Engineer: How does a binder's sheet grip a site where exposed backbone, greasy side chains and acidic groups lie side by side? The target is the chaperone NapD from Ferrimonas.

Target sequence: MGLNEAQTTQVKTLSDTVHISGLVVSCVAELEGEVIPALAQIPGCELHTKTDDGKLVVTLERESQQSTSDAMDAIAAIEGVLNTALAYHRVEQL

Starting minibinder: SRIELIQLSGDAEETGMMQLQYRRESGEKVLVNVFRDYEENSYTLNISFRKNGERKKAQEELPADADGRLDLAAARALVKRVVAQN

The predicted pose of the binder on its target:
């Protein structure tokens, strides 16, 4: 019984945060119609707009550093994605 | 074998994350997601690349330099070593 808060690891910071990233995604024009639905299948990924030169502006909201990294790898691996570029990143406490 | 840094985006010192992209001699890209570890005064590098049609991932650490920045020469050497091992 004698457990107290001093014996608890600092899991709260890791589980109570949200990692927000902005990405600019370039794709093969002919495959854009397939890339957009594939982005939508990635949890926390949202297409916001398309730039004048045809790039996709995407936000990614994930629960951790590793989850962010995995999602970015998955985005880069979508058939038709030519490039991704990180536009911003921040970590917010929930 | 030779790799070349072809893109750097973000600012891990300021925001906690950056991305590096390298191109191998084969023309294939290596994607590196870099995160700052403030507790260890280091950077975590999540390295993703393709070998024999298979996507490989490795996670490595580099200490921050004296100014708290990522040493790009050390990062390149580390990435080169990781991709050569796999």
């Amino acid at each position: 019984m004698g457990l107290n808060e001093a014996q608890t690891t600092q899991v709260k910071t890791l589980s109570d945060t949200v990692h927000i990233s902005g990405l600019v995604v370039s794709c093969v024009a002919e495959l854009e119609g397939e890339v957009i639905p594939a982005l939508a299948q990635i949890p926390g990924c949202e297409l916001h707009t398309k730039t004048d030169d045809g790039k996709l502006v995407v936000t990614l909201e994930r629960e951790s550093q590793q989850s962010t990294s995995d999602a970015m790898d998955a985005i880069a691996a979508i058939e038709g994605v030519l490039n991704t570029a990180l536009a911003y990143h921040r970590v917010e406490q929930l | 074998s030779r790799i070349e840094l072809i893109q750097l985006s973000g600012d891990a010192e300021e925001t906690g994350m950056m991305q590096l992209q390298y191109r191998r001699e084969s023309g294939e890209k290596v994607l590196v997601n870099v995160f700052r570890d403030y507790e260890e005064n280091s950077y975590t590098l999540n390295i993703s690349f393709r070998k024999n049609g298979e996507r490989k991932k490795a996670q490595e650490e580099l200490p921050a330099d004296a100014d708290g920045r990522l040493d790009l020469a050390a990062a390149r050497a580390l990435v080169k070593r990781v991709v050569a091992q796999n």

Analyst: Polar groups need partners when they lose water, while nonpolar ones favor being covered. Every structure and binding effect here is inferred by computation, not measured.

Engineer: The first candidate changes binder Gln7 to Leu, Asn33 to Met and Lys57 to His. On the target, Gln7 hydrogen-bonds to Asn83 and Thr84, Asn33 to Ser69 and Asp73, and Lys57 forms salt bridges with Asp70 and Asp73.

Analyst: A large predicted loss follows, with no reliable placement of the binder. Removing polar partners may explain it, but no single mutation can be blamed.

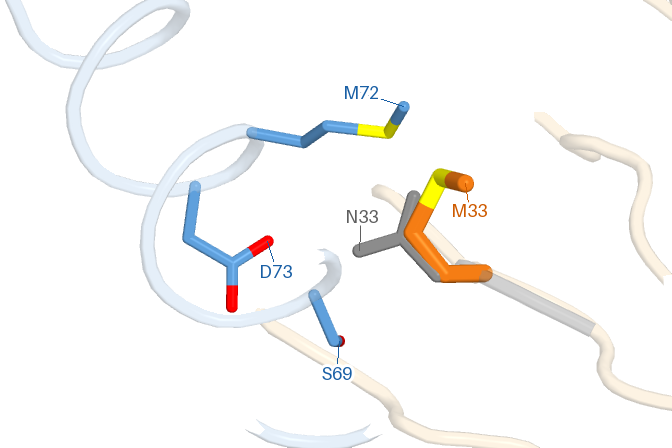
Asn33 to Met, overlaid on the earlier pose, with the old side chain gray, the new one orange, and target Ser69, Met72 and Asp73 blue. Dashes in these pictures mark polar contacts in a single prediction; the discussion ignores those that don't recur across predictions.

Engineer: What about Arg2 to His, Met18 to Ala and Phe35 to Trp? Arg2 has no steady contact, Met18 grazes target Leu86, and Phe35, on strand 3, rests against target Gln65, Thr68 and Ser69.

Analyst: This is a large predicted gain, and all three enter the running best. Trp35 additionally reaches target His19 and His89 and hydrogen-bonds to Ser69. Binder Gly10 gains a backbone bond to target Leu86, while binder Asn33 loses two hydrogen bonds. The broader indole ring plausibly helps, though its contribution is not isolated.

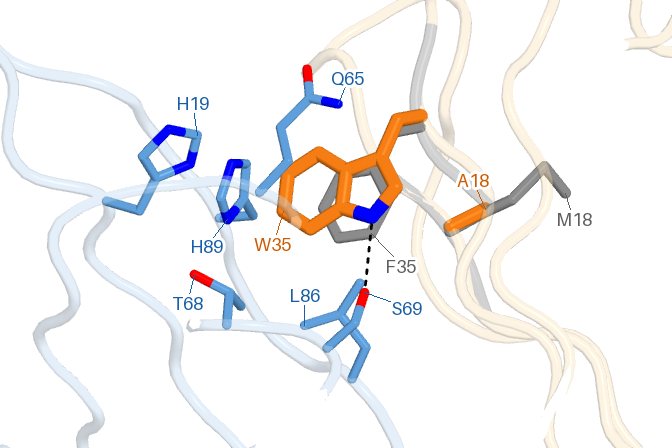
Phe35 to Trp and Met18 to Ala, with target His19, Gln65, Thr68, Ser69, Leu86 and His89.

Engineer: And Trp35 to Asn, replacing the ring that spans the target's helix and His89?

Analyst: The predicted loss is large. No dependable pose emerges, probably because a small amide cannot cover that surface.

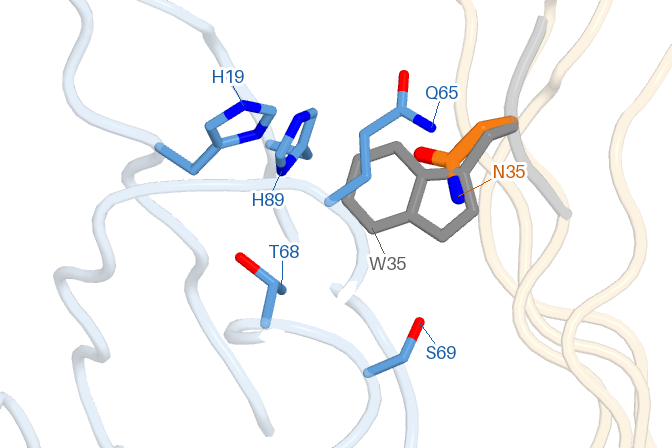
Trp35 to Asn, overlaid on the earlier pose, with target His19, Gln65, Thr68, Ser69 and His89.

Engineer: Lys29, on strand 3, hydrogen-bonds to target Asn83 and the Leu82 backbone. How does Lys29 to Arg fare?

Analyst: It brings a large predicted loss. Arginine keeps only the Asn83 bond, suggesting that its flat guanidinium fits less well despite the same charge.

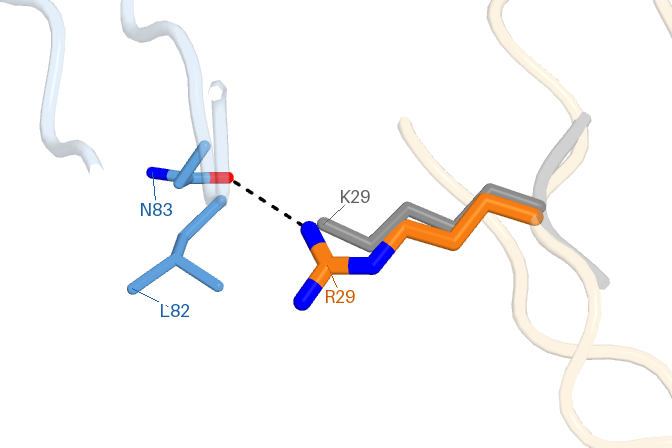
Lys29 to Arg, with target Leu82 and Asn83.

Engineer: Take Gln7 to Ser, on strand 1, where glutamine bonds to target Asn83 and the Thr84 backbone.

Analyst: That gives a large predicted loss. Serine makes no lasting contact, so it seems too short to reach these partners.

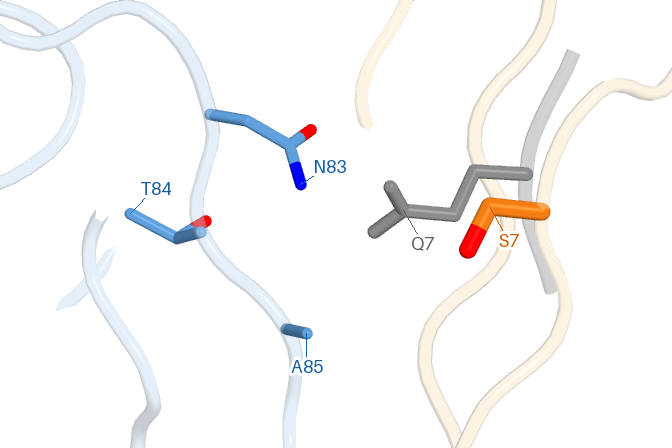
Gln7 to Ser, with target Asn83, Thr84 and Ala85.

Engineer: Leu31, on strand 3, lies against target Asp73. What does Leu31 to Asn do?

Analyst: It produces a predicted loss. Asparagine merely brushes target Ala76, apparently giving up packing without earning a hydrogen bond.

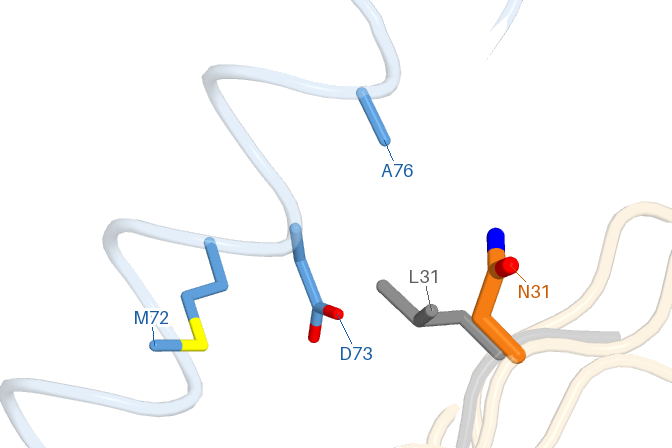
Leu31 to Asn, with target Met72, Asp73 and Ala76.

Engineer: Next is Met17 to Leu, on strand 2. Methionine touches target Thr68, Met72, Leu86 and His89.

Analyst: A predicted gain makes this the running best. Leucine keeps just Leu86 and His89, but binder Thr15, Gly16 and Gln19 pick up target His89, Gln65 and Met72, respectively. Binder Leu31 and Trp35 shed some helix contacts. The shorter, less flexible side chain may let its neighbors settle closer.

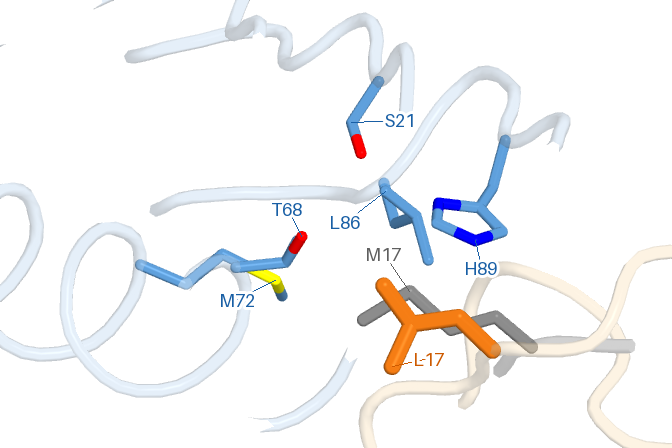
Met17 to Leu, with target Ser21, Thr68, Met72, Leu86 and His89.

Engineer: What of Tyr38 to His, at a loop position with no steady target contact?

Analyst: The result is a large predicted loss. The binder sits differently, with His38 touching and hydrogen-bonding to target Asp52. That new contact may not compensate for leaving the earlier arrangement.

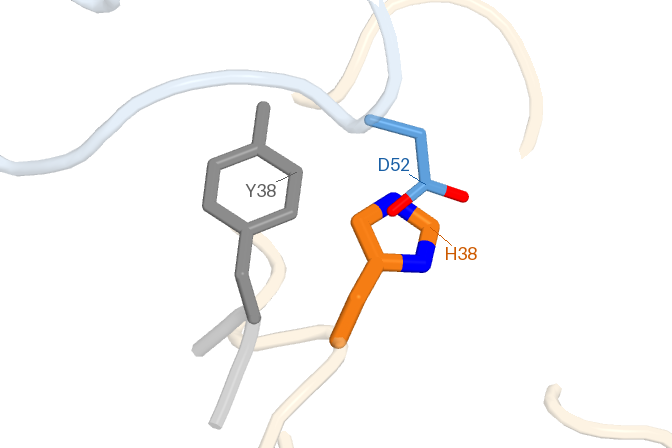
Tyr38 to His beside target Asp52, with the old binder overlaid on the new pose.

Engineer: And Leu8 to Val, on strand 1? Leucine has no regular target partner.

Analyst: It yields a predicted gain and joins the running best. Valine has no partner either, so contacts do not explain this. Its branching close to the backbone suits strands and might steady this one.

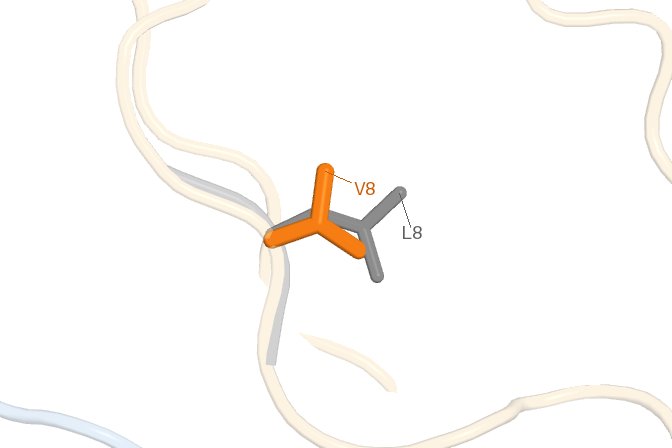
Leu8 to Val, with no target residue close enough to draw.

Engineer: Gln59, on strand 5, hydrogen-bonds to target Gln66. What follows from Gln59 to Arg?

Analyst: A large predicted loss. Arginine keeps that bond and adds a salt bridge to target Asp70, but binder Gln7 loses both its bonds. A local attraction may come at the expense of fit elsewhere.

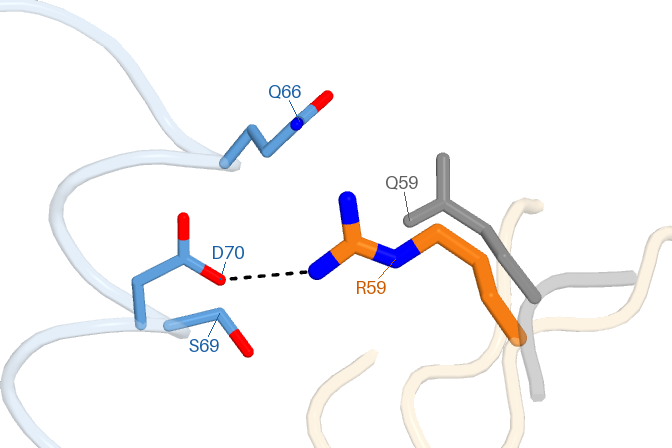
Gln59 to Arg, with target Gln66, Ser69 and Asp70.

Engineer: Consider Gly10 to Ser. This loop glycine bonds backbone to backbone with target Leu86.

Analyst: The predicted loss is large, and the pose becomes uncertain. A side chain may crowd the target or disfavor the backbone shape that bond needs.

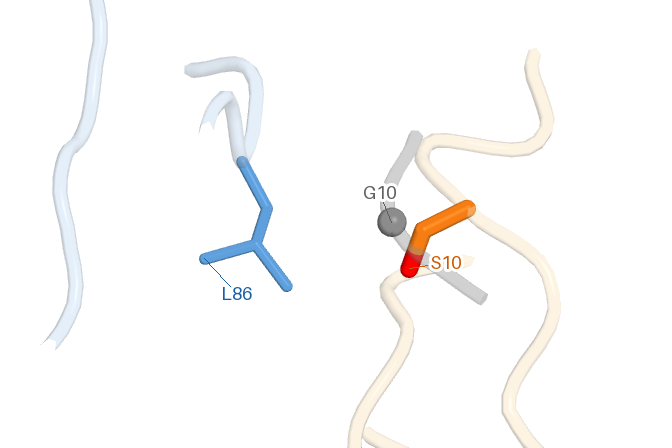
Gly10 to Ser, overlaid on the earlier pose, with target Leu86.

Engineer: One candidate combines Gln7 to Tyr, Thr15 to Glu and Gln21 to His. Both glutamines bond to target Asn83 and Thr84, while the loop threonine touches target His89.

Analyst: Together they cause a large predicted loss. Glu15 bonds to the His89 backbone, but Tyr7 only skims the target and His21 leans on target Ala85. Losing the glutamines' hydrogen bonds is a likely cause, though the effects cannot be separated.

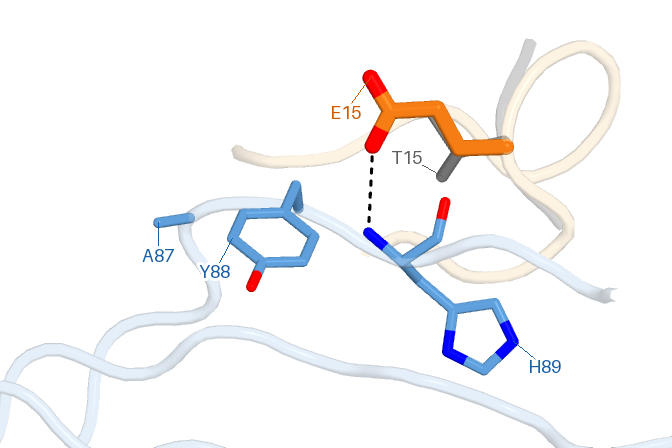
Thr15 to Glu, with target Ala87, Tyr88 and His89.

Engineer: How about Ser9 to Gln, Ala18 to Lys and Leu31 to Glu? On the target, Ser9 contacts Ala85 and bonds to the Leu86 backbone, Ala18 grazes Leu86, and Leu31 now just brushes Ala76.

Analyst: This set gives a large predicted loss. Gln9 touches target Leu86 and Ala87 without the bond, Lys18 has no steady contact, and Glu31 bonds to target Asn83 and Thr84. Binder Gln7 and Gly10 lose their bonds, so perhaps the new contacts displace better ones.

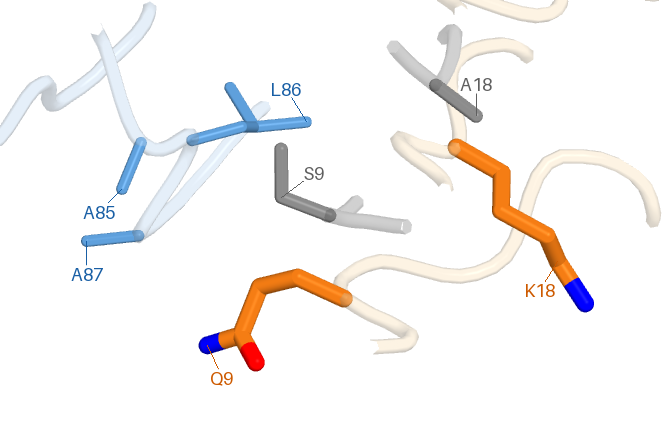
Ser9 to Gln and Ala18 to Lys, with target Ala85, Leu86 and Ala87.

Engineer: Trp35 now covers target Gln65, Gln66 and Ser69. What happens with Trp35 to Gln?

Analyst: There is a large predicted loss, with no trustworthy pose. As with asparagine, an amide seems a poor substitute for the ring's broad face.

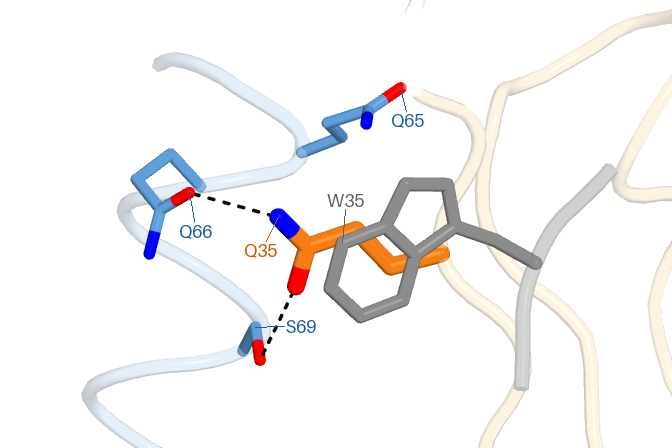
Trp35 to Gln, with target Gln65, Gln66 and Ser69.

Engineer: Now take Gln7 to Ser, Gly10 to Pro and Thr15 to Asp. Their target partners are Asn83 and Thr84 for Gln7, Leu86 for Gly10, and His89 for Thr15.

Analyst: They amount to a predicted loss. Ser7 and Pro10 lack steady contacts, and the Asp15 backbone bonds to target Gln65. Binder Leu17 moves onto the target's helix, which might explain why the loss is milder than for Gln7 to Ser alone in an earlier design.

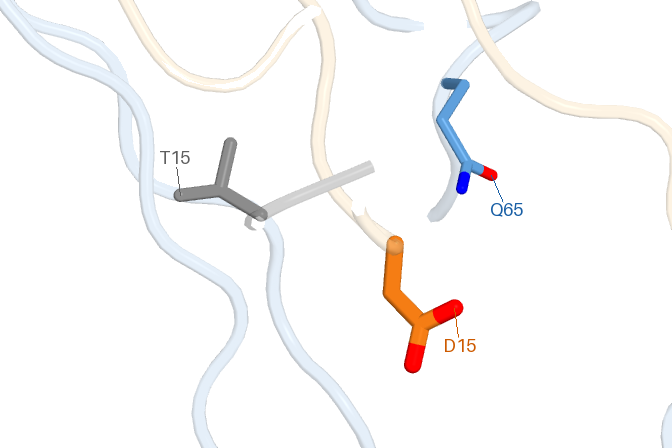
Thr15 to Asp beside target Gln65, with the old binder overlaid on the new pose.

Engineer: What about Gln59 to Leu, at the position bonding to target Gln66?

Analyst: It leads to a large predicted loss. Leucine cannot make that bond and finds no stable contact. Binder Gln7 again loses its bonds, suggesting that position 59 influences how the whole sheet sits.

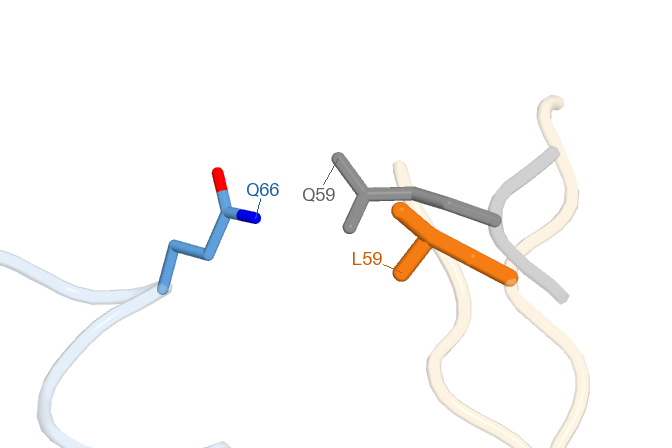
Gln59 to Leu, with target Gln66.

Engineer: Gly16, on strand 2, bonds through its backbone to target Gln65. How does Gly16 to Asn compare?

Analyst: A large predicted loss results. Asparagine only grazes target Gln65, His89 and Val91, and binder Gln7 loses its bonds. Added bulk may prevent a close approach.

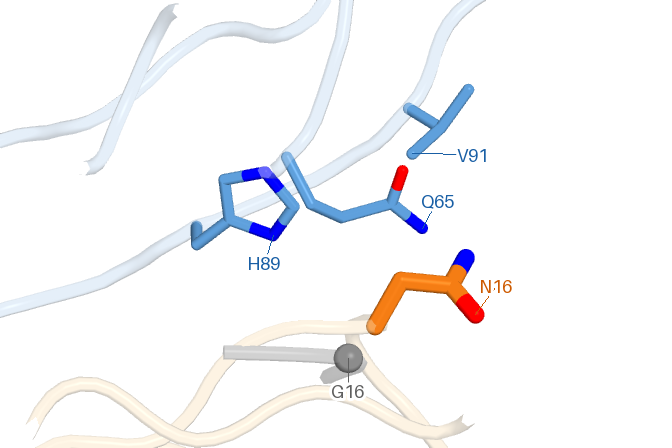
Gly16 to Asn, with target Gln65, His89 and Val91.

Engineer: And Gln19 to Met, on the same strand? Glutamine touches target Met72 and hydrogen-bonds to Thr84.

Analyst: That is a predicted loss. The binder adopts another pose, with Met19 against target Ile20, Tyr88 and Arg90. The amide's hydrogen bonding probably helps specify the earlier orientation.

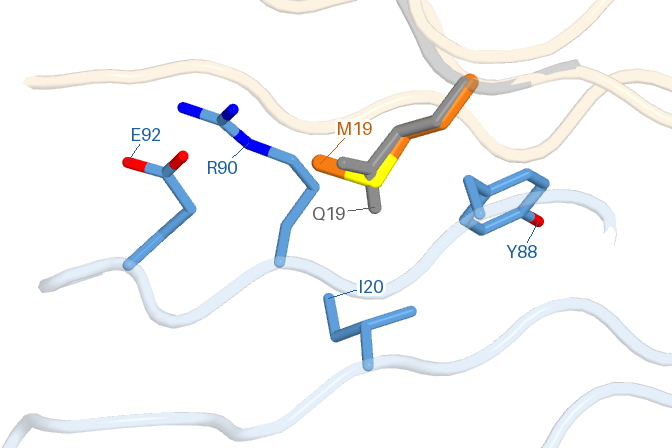
Gln19 to Met beside target Ile20, Tyr88, Arg90 and Glu92, with the old binder overlaid on the new pose.

Engineer: Which design is best overall?

Analyst: The one carrying Arg2 to His, Leu8 to Val, Met17 to Leu, Met18 to Ala and Phe35 to Trp. It shows a large predicted gain over the start and a confidently modelled interface.

Final sequence: SHIELIQVSGDAEETGLAQLQYRRESGEKVLVNVWRDYEENSYTLNISFRKNGERKKAQEELPADADGRLDLAAARALVKRVVAQN

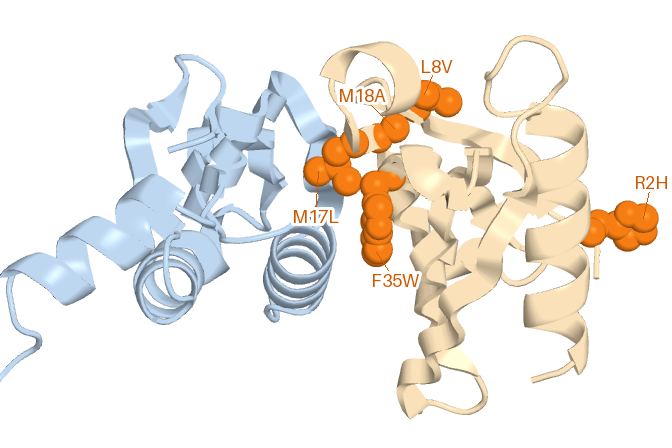
The final complex, with the target pale blue, the binder pale orange, and side chains that differ from the start as orange spheres.

Engineer: What does this target want from a binder?

Analyst: Along the target strand from Leu82 to Leu86, the predictions favor hydrogen-bonding groups of matching reach: binder Gln7, Gln19, Gln21, Ser9 and Lys29. For packing, they favor a broad aromatic at binder position 35 and leucine at 17, with valine at 8 possibly supporting the sheet. Binder Asn33, Lys57 and Gln59 supply polar partners for the target's helix, although only Gln59 is changed alone.

The predictions argue against replacing binder Gly10 or Gly16, putting amides at 35, or making 31 polar. They also disfavor adding a salt bridge or hydrogen bond at the cost of the network along the target's strand.